Side-chain preferences of a nanobody against a FAS1 domain-containing protein

The target, a FAS1 domain-containing protein from fabids, has the sequence: MGLQHLFMILFLFGFAKSQPTIHPFNHTDLQAAIGDMRARSFYGFAMLLQMLNGTSQPSRELTYLMPGDRELSASAMSADEIEDFLLSHAILMPLYFNDLSHFPTGTLVPSGMDSRMIRIHNRGRGDYFVNNAQIVSVNVCLNSVIKCHGVDAIIEYD

The starting nanobody (VHH) has the sequence: EVQLVESGGGLVQPGGSLTLSCAASGFTFRFATMAWYRQAPGKKRELVAGITWSGRTNYMDSVKGRFTISRDNAKNSVYLQMNSLRAEDTAVYYCARKEKSSLRPEAPVPSWGQGTLVTVSS

A model of the two together, with the target as the first chain:
Amino acid sequence: MGLQHLFMILFLFGFAKSQPTIHPFNHTDLQAAIGDMRARSFYGFAMLLQMLNGTSQPSRELTYLMPGDRELSASAMSADEIEDFLLSHAILMPLYFNDLSHFPTGTLVPSGMDSRMIRIHNRGRGDYFVNNAQIVSVNVCLNSVIKCHGVDAIIEYD
Amino acid sequence: EVQLVESGGGLVQPGGSLTLSCAASGFTFRFATMAWYRQAPGKKRELVAGITWSGRTNYMDSVKGRFTISRDNAKNSVYLQMNSLRAEDTAVYYCARKEKSSLRPEAPVPSWGQGTLVTVSS
Repeated sequence: MGLQHLFMILFLFGFAKSQPTIHPFNHTDLQAAIGDMRARSFYGFAMLLQMLNGTSQPSRELTYLMPGDRELSASAMSADEIEDFLLSHAILMPLYFNDLSHFPTGTLVPSGMDSRMIRIHNRGRGDYFVNNAQIVSVNVCLNSVIKCHGVDAIIEYD
Repeated sequence: EVQLVESGGGLVQPGGSLTLSCAASGFTFRFATMAWYRQAPGKKRELVAGITWSGRTNYMDSVKGRFTISRDNAKNSVYLQMNSLRAEDTAVYYCARKEKSSLRPEAPVPSWGQGTLVTVSS
């Protein structure tokens, strides 16, 4: 009697738990990050994120590296170019700037570009680079699980 | 090693439904662009539907409104829900990992599954 009721309860829970209402996509997390980007004058990067028509993305485990609006203003991008650009400007780890300072210089971290890595390099005096680009605005996204920092150039890969 | 394993194919009557599944391994699935292609006998392989890491989708015209592509990043899986099936949907369906975020039919496909047969017949 009790084992049968427990089995039925687990079965119903299993079906209910597998249903993806899971589509409250991280709207608040993404919108909070976009708001922080705008508050710090990263309007171009924020716009690129808003142009995506995704349903949900698991955004808790990444860091965006954002060129400023001047660096972005000359680019015309198709939708797949926007997505590739965003992946090339993402580290697959949630890193505050202080976390970056704990990596030995030359450390490689996975980027959103499949099979491509970003090199974190310290040039002394707190000057941190991600590949060719220097981090110049730290901890821009403070109200989201998405981390983000401003960089002085579009990130290039060798 | 990249692996893409399709399942869910079979024989179905016109107007019926099938759900295809593709289990993926050997790469960072949550940031990959995935697609379903199909190939009927004597025809070229064609893009049916694609889905990017951000959830952006594309469909060939003949399946719009009838087919739905989806992904479950927790299960490293991509799905194709096929409704209102027609005889012309008969083909081998292939799961594909696309290069970069492109949904263009001609964009490179570094990795293919082995295929699953869908037959729509009375």

The site combines helices and loops. The target's helices present the acidic Asp80, Glu83 and Asp84 beside the nonpolar Leu52, Ala79, Leu86 and Leu87, while its loops supply the stretch from Thr55 to Arg60, along with Leu92 and Asp114. In the starting binder, CDR1 lies against Pro58 and nearby leucines, CDR2 gathers around Glu83, and CDR3 meets the three aspartates. Residues are numbered sequentially along each chain, not by an antibody scheme.

All structures and changes in binding described here are computed, and none is measured in the laboratory. Each mutant carries one mutation in the binder and is compared with the template, the best design up to that point.

1. The mutation p.Arg30Lys alters a CDR1 arginine that rests against target Pro58. On the predicted evidence, it is a loss for binding. The mutant cannot be placed reliably on the target, so contacts offer no explanation, although keeping the positive charge is evidently not enough.

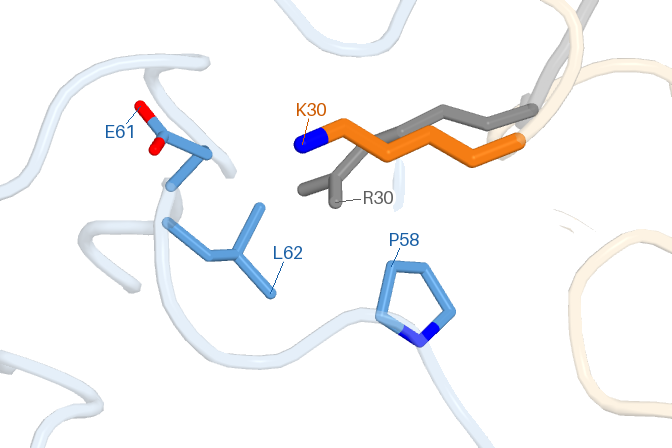
Binder p.Arg30Lys near target Pro58, Glu61 and Leu62, with the old side chain in gray, the new one in orange and target residues in blue. Only one of the repeated predictions is pictured each time, with dashes for its possible hydrogen bonds; the description keeps to bonds found in a majority of the models.

2. In CDR2, p.Thr52Asn replaces a threonine that lies against target Glu83 and hydrogen-bonds to it. What follows is a steep decline in predicted binding. No dependable pose emerges. Asparagine can also donate hydrogen bonds, so the shape and reach of threonine may be what matters.

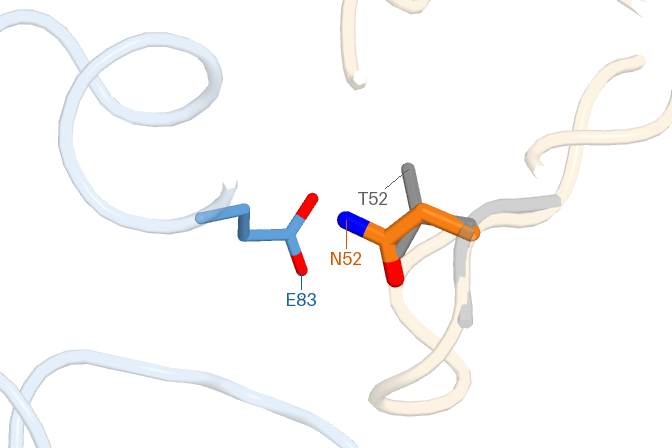
The p.Thr52Asn mutant laid onto the template's pose, beside target Glu83.

3. In CDR3, p.Ser102His enlarges a serine that only grazes target Asp80. With histidine, the binder is predicted to hold the target less firmly. Its placement is uncertain, and poor accommodation of the ring is no more than a possible cause.

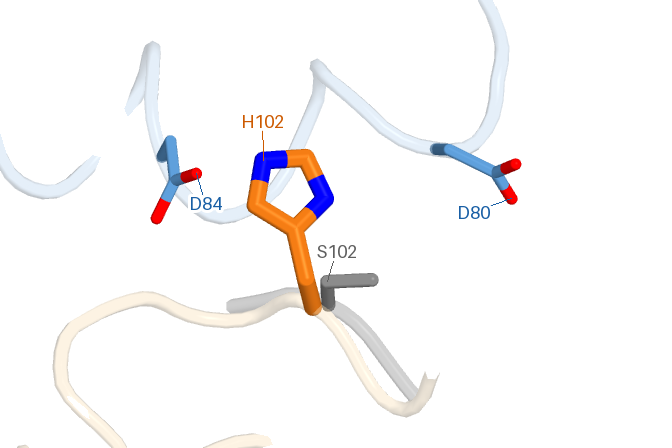
Close-up of p.Ser102His with target Asp80 and Asp84.

4. Binder Ser54 hydrogen-bonds to target Glu83, and p.Ser54Lys puts a long, positive side chain in its place. As modelled, this is a large loss for binding. The complex has no trustworthy geometry, but lysine plausibly cannot reproduce the close hydrogen bond of a short hydroxyl group, despite its complementary charge.

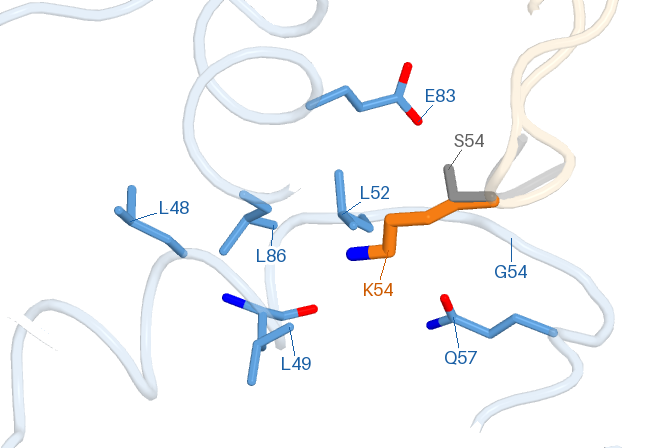
The p.Ser54Lys mutant laid onto the template's pose, among target residues including Leu52, Gln57 and Glu83.

5. The mutation p.Arg30Glu reverses the charge of the binder residue lying on target Pro58. Introducing it improves predicted binding, and this mutant becomes the template. Glu30 hydrogen-bonds to target Ser59 and forms a salt bridge with Arg60, suggesting that an acid suits this loop better than another positive charge. Elsewhere, target Asp80 switches its salt bridge from binder Arg104 to Arg56.

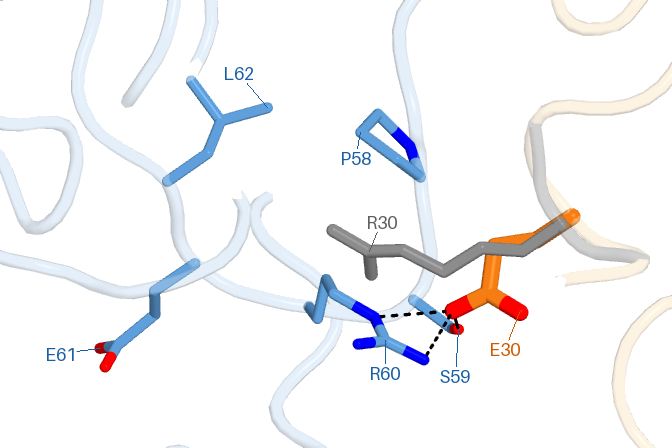
Close-up of p.Arg30Glu with the target stretch from Pro58 to Leu62.

6. Next door, p.Phe31Leu removes an aromatic ring that contacts target Pro58, Arg60, Leu62, Leu87 and Leu92. The binder is now expected to grip the target more firmly, and Leu31 joins Glu30 in the template. Leucine retains only Pro58, Leu87 and Leu92 as partners. However, binder Ser54 settles against target Glu83, and Arg56 and Ser101 against Asp80, although the Arg56 salt bridge to Asp80 is lost. The smaller side chain may let the other loops seat better.

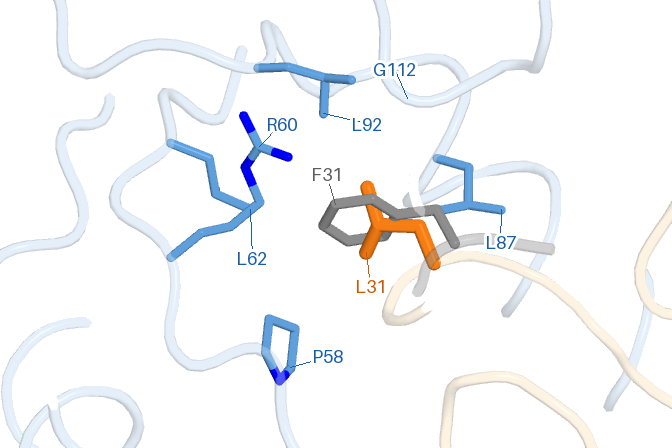
Close-up of p.Phe31Leu with target residues including Pro58, Leu87 and Leu92.

7. In this template, Glu30 hydrogen-bonds to target Ser59 and leans on Arg60; p.Glu30Trp substitutes a large aromatic group. By prediction, it is a heavy loss for binding. Tryptophan lies against target Pro58, Arg60 and Leu92 but lacks the hydrogen bond, while binder Leu31 loses contact with Leu87 and Trp53 with Leu86. Its bulk probably unsettles the neighbouring packing.

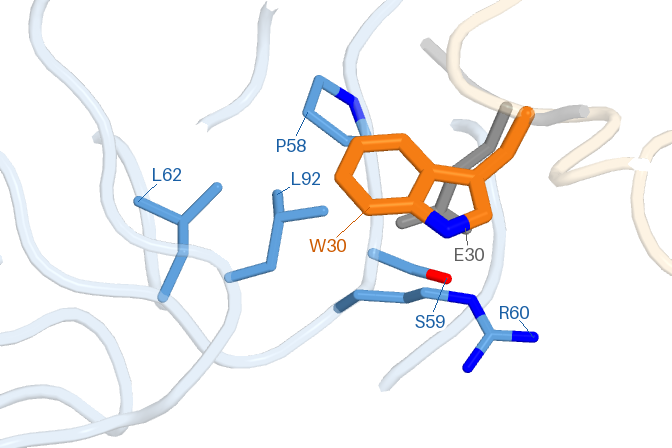
Close-up of p.Glu30Trp with target Pro58, Ser59, Arg60, Leu62 and Leu92.

8. The mutation p.Ser54Arg replaces a serine that now touches target Leu52 as well as bonding to Glu83. The result is a sharp fall in computed binding. Arginine reaches target Gln57 and the Leu52 backbone with new hydrogen bonds, but gives up the one to Glu83. As with lysine, a long basic side chain seems a poor substitute for the hydroxyl.

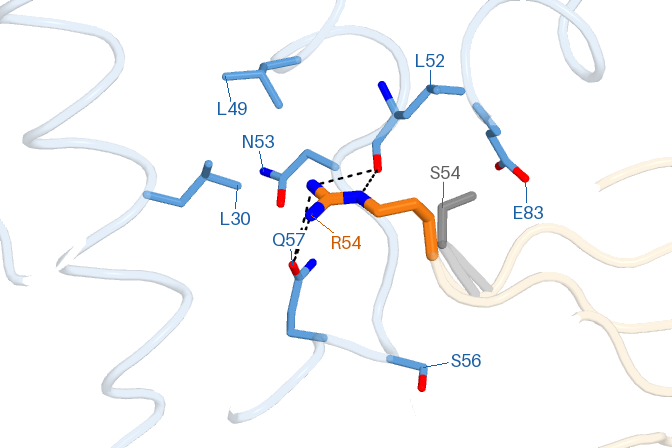
Close-up of p.Ser54Arg with target residues including Leu52, Gln57 and Glu83.

9. With p.Ser102Leu, a nonpolar side chain replaces the serine at the fringe of target Asp80. The modelled binder holds the target far less firmly. Leucine presses against Asp80, perhaps shielding the carboxylate from water without offering a polar partner. Together with the histidine mutant, this suggests that the position needs to stay small.

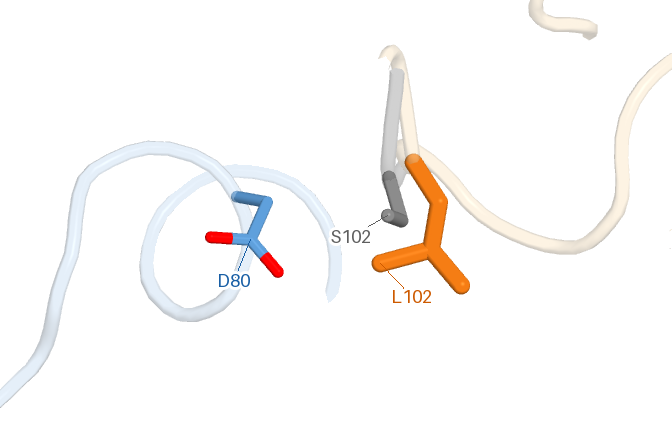
Close-up of p.Ser102Leu with target Asp80.

10. Binder Arg104 is by now in only marginal contact with target Asp80, and p.Arg104Leu removes its charge. In the prediction this is a non-event for binding, and the template stands. Leucine finds no lasting partner, and binder Lys100 comes away from target Asp84, so neither original contact appears essential.

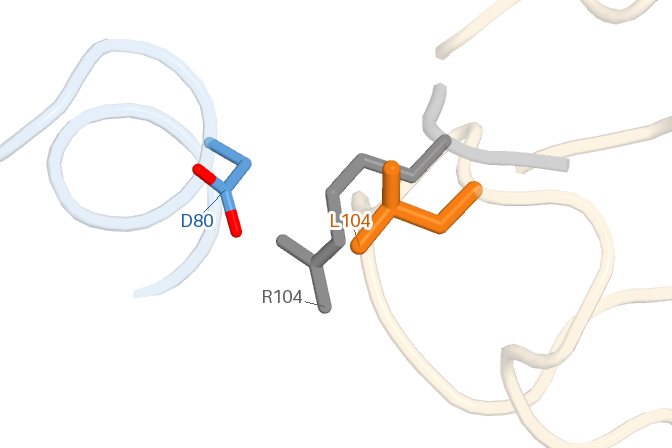
Close-up of p.Arg104Leu with target Asp80.

11. The mutation p.Glu30Gln neutralizes the glutamate that bonds to target Ser59 and rests on Arg60, while preserving its size. It brings a decline in predicted binding. Glutamine keeps both contacts and adds a hydrogen bond to the Ser59 backbone, and binder Arg104 regains its salt bridge with Asp80. The contacts alone do not explain the decline; lost attraction to the positive Arg60 is the likeliest cause.

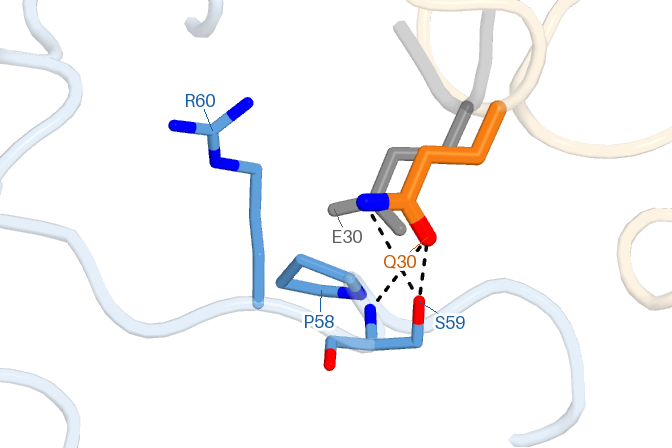
Close-up of p.Glu30Gln with target Pro58, Ser59 and Arg60.

12. The mutation p.Ser54Thr adds a methyl group to the serine that touches target Leu52 and hydrogen-bonds to Glu83. With it, the binder is computed to hold the target more firmly, and Thr54 enters the template. Threonine preserves those contacts and gains a backbone hydrogen bond to target Thr55. Binder Glu30 and Trp53 also gain bonds to the backbones of Ser59 and Glu83, respectively. Branching may steady the loop while keeping the hydroxyl in place.

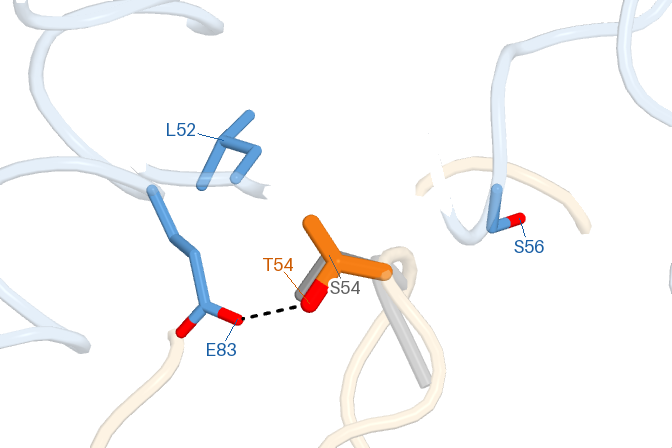
Close-up of p.Ser54Thr with target Leu52, Ser56 and Glu83, the earlier binder laid onto the mutant's pose.

13. In CDR1, p.Phe27Met exchanges a ring that just brushes target Asp114 for a flexible chain. As computed, it makes little difference to binding, and the template keeps Phe27. Methionine has no persistent target contact. The backbone-mediated bonds from binder Glu30 to Arg60 and from Thr54 to Thr55 disappear, which suggests that neither is decisive.

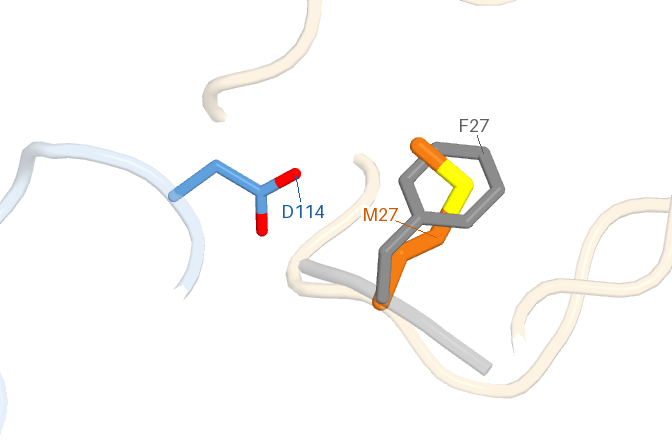
Close-up of p.Phe27Met with target Asp114.

14. Binder Thr54 sits against target Leu52 and bonds to Thr55 and Glu83; p.Thr54Gly removes its side chain altogether. The outcome is a large drop in expected binding. Glycine makes only a backbone hydrogen bond to Glu83, and binder Trp53 loses its bond to that residue's backbone. Small size alone is apparently insufficient without the hydroxyl and some packing surface.

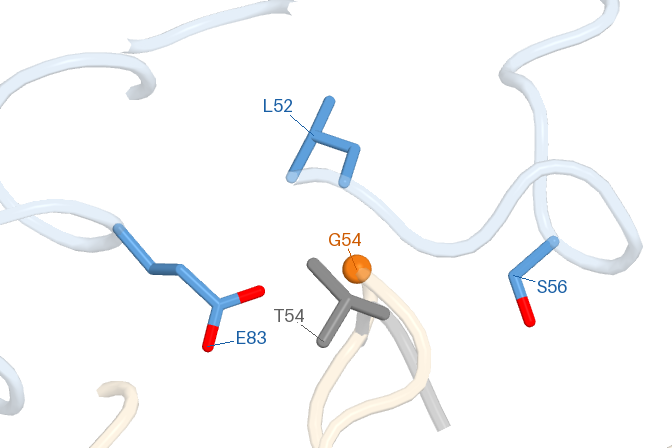
Close-up of p.Thr54Gly with target Leu52, Ser56 and Glu83.

15. The mutation p.Arg56Ser shortens a CDR2 arginine that lies across target Ala79 and Asp80 and forms a salt bridge with Glu83. The binder's predicted hold on the target becomes much weaker. Serine scarcely reaches Glu83, and a renewed salt bridge from binder Arg104 to Asp80 does not compensate. Both length and charge probably count against this acidic surface.

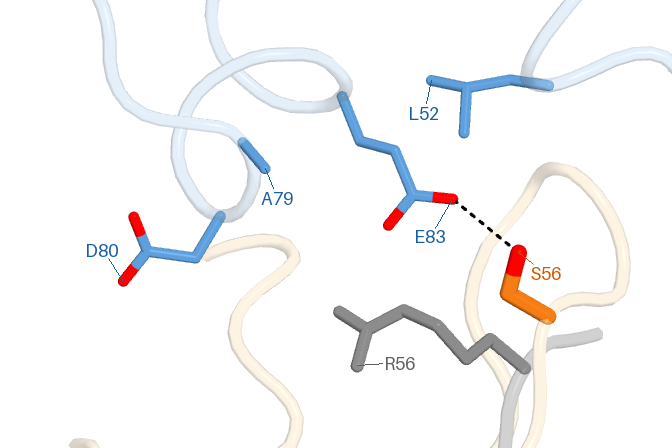
Close-up of p.Arg56Ser with target Leu52, Ala79, Asp80 and Glu83.

16. Binder Trp53 covers target Pro58, Glu83, Leu86 and Leu87 and hydrogen-bonds to the Glu83 backbone; p.Trp53Tyr substitutes a smaller aromatic group. This amounts to a major predicted loss for binding. Tyrosine keeps the hydrogen bond, and its own backbone bonds to target Ser56, but it no longer contacts Pro58 or Leu86. The broader indole seems necessary to span this nonpolar patch.

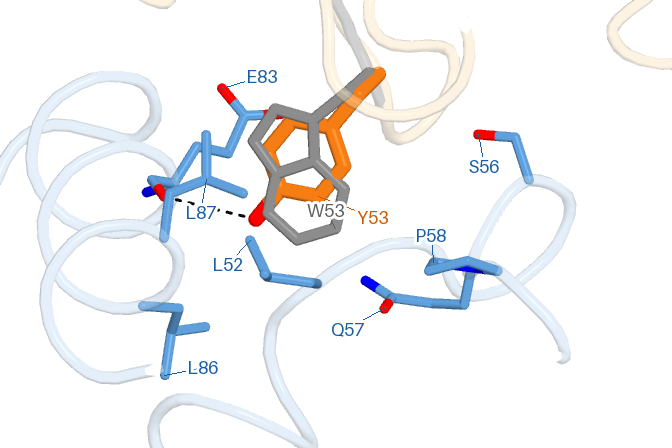
Close-up of p.Trp53Tyr with target residues including Pro58, Glu83, Leu86 and Leu87.

17. The mutation p.Thr28Arg replaces a CDR1 threonine in glancing contact with target Arg60, Leu92 and Asp114. Introducing it sharply reduces modelled binding. The new arginine lies on Leu92 but brings its charge close to Arg60, and binder Glu30 loses its contact with Pro58 and its hydrogen bonds to Ser59. Repulsion probably disturbs the fit of CDR1 against this loop.

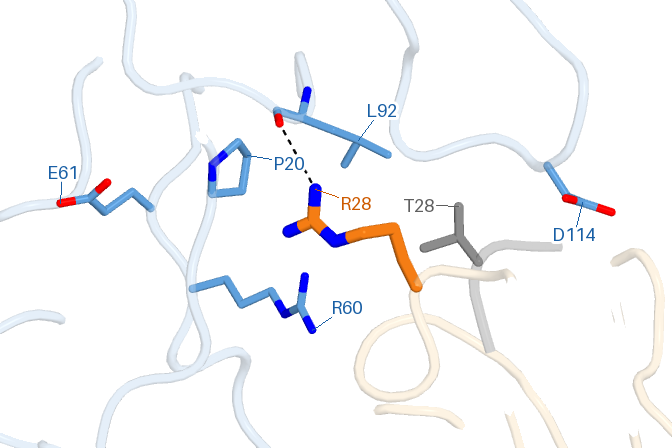
Close-up of p.Thr28Arg with target residues including Arg60, Leu92 and Asp114.

18. In CDR3, p.Arg97Tyr replaces the arginine that forms a salt bridge with target Asp114. With tyrosine, the binder is expected to hold the target less firmly, so the template keeps Arg97. Tyrosine touches Asp114 and hydrogen-bonds to it, while binder Thr54 loses its backbone bond to Thr55. A neutral hydrogen bond appears to replace the charge pair only in part.

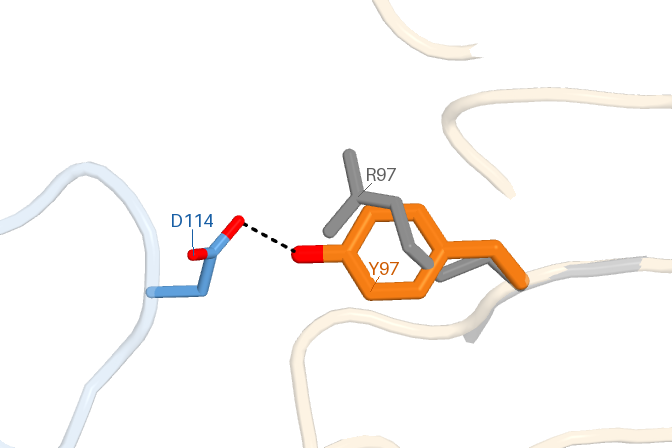
Close-up of p.Arg97Tyr with target Asp114, the earlier binder laid onto the mutant's pose.

The best design of the series carries p.Arg30Glu/p.Phe31Leu/p.Ser54Thr. It ranks far above the starting nanobody in predicted binding, and its interface is modelled with confidence.

Its sequence is: EVQLVESGGGLVQPGGSLTLSCAASGFTFELATMAWYRQAPGKKRELVAGITWTGRTNYMDSVKGRFTISRDNAKNSVYLQMNSLRAEDTAVYYCARKEKSSLRPEAPVPSWGQGTLVTVSS

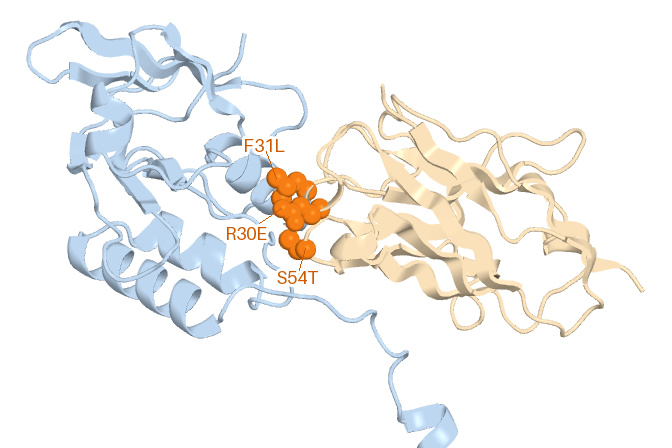
The whole final complex, with the target in pale blue, the binder in pale orange and the side chains that differ from the start as orange spheres.

Taken together, the predictions favor a binder whose CDR2 surrounds target Glu83. Positions 52 and 54 call for short hydroxyl side chains, with threonine the best of those tried at each. Trp53 supplies a broad ring across target Pro58, Leu86 and Leu87, and Arg56 provides the reach and charge for a salt bridge to Glu83.

In CDR1, the predictions favor glutamate at position 30, facing target Ser59 and Arg60, and leucine over phenylalanine at 31, against Pro58, Leu87 and Leu92. In CDR3, they favor Arg97 opposite target Asp114 and a small serine at 102. Binder Ser101 hydrogen-bonds to target Asp84, although no mutant tests its importance. Positions 27 and 104 each tolerate the one substitution examined.

The changes to avoid, on the same computed evidence, are positive charge at binder positions 28 and 30 near target Arg60, a neutral or bulky residue at 30, a long basic side chain or glycine at 54, larger residues at 102, and smaller ones at 53 or 56. Added contacts do not by themselves improve predicted binding, which appears to depend more on matching the size and charge of each side chain to the surface it faces.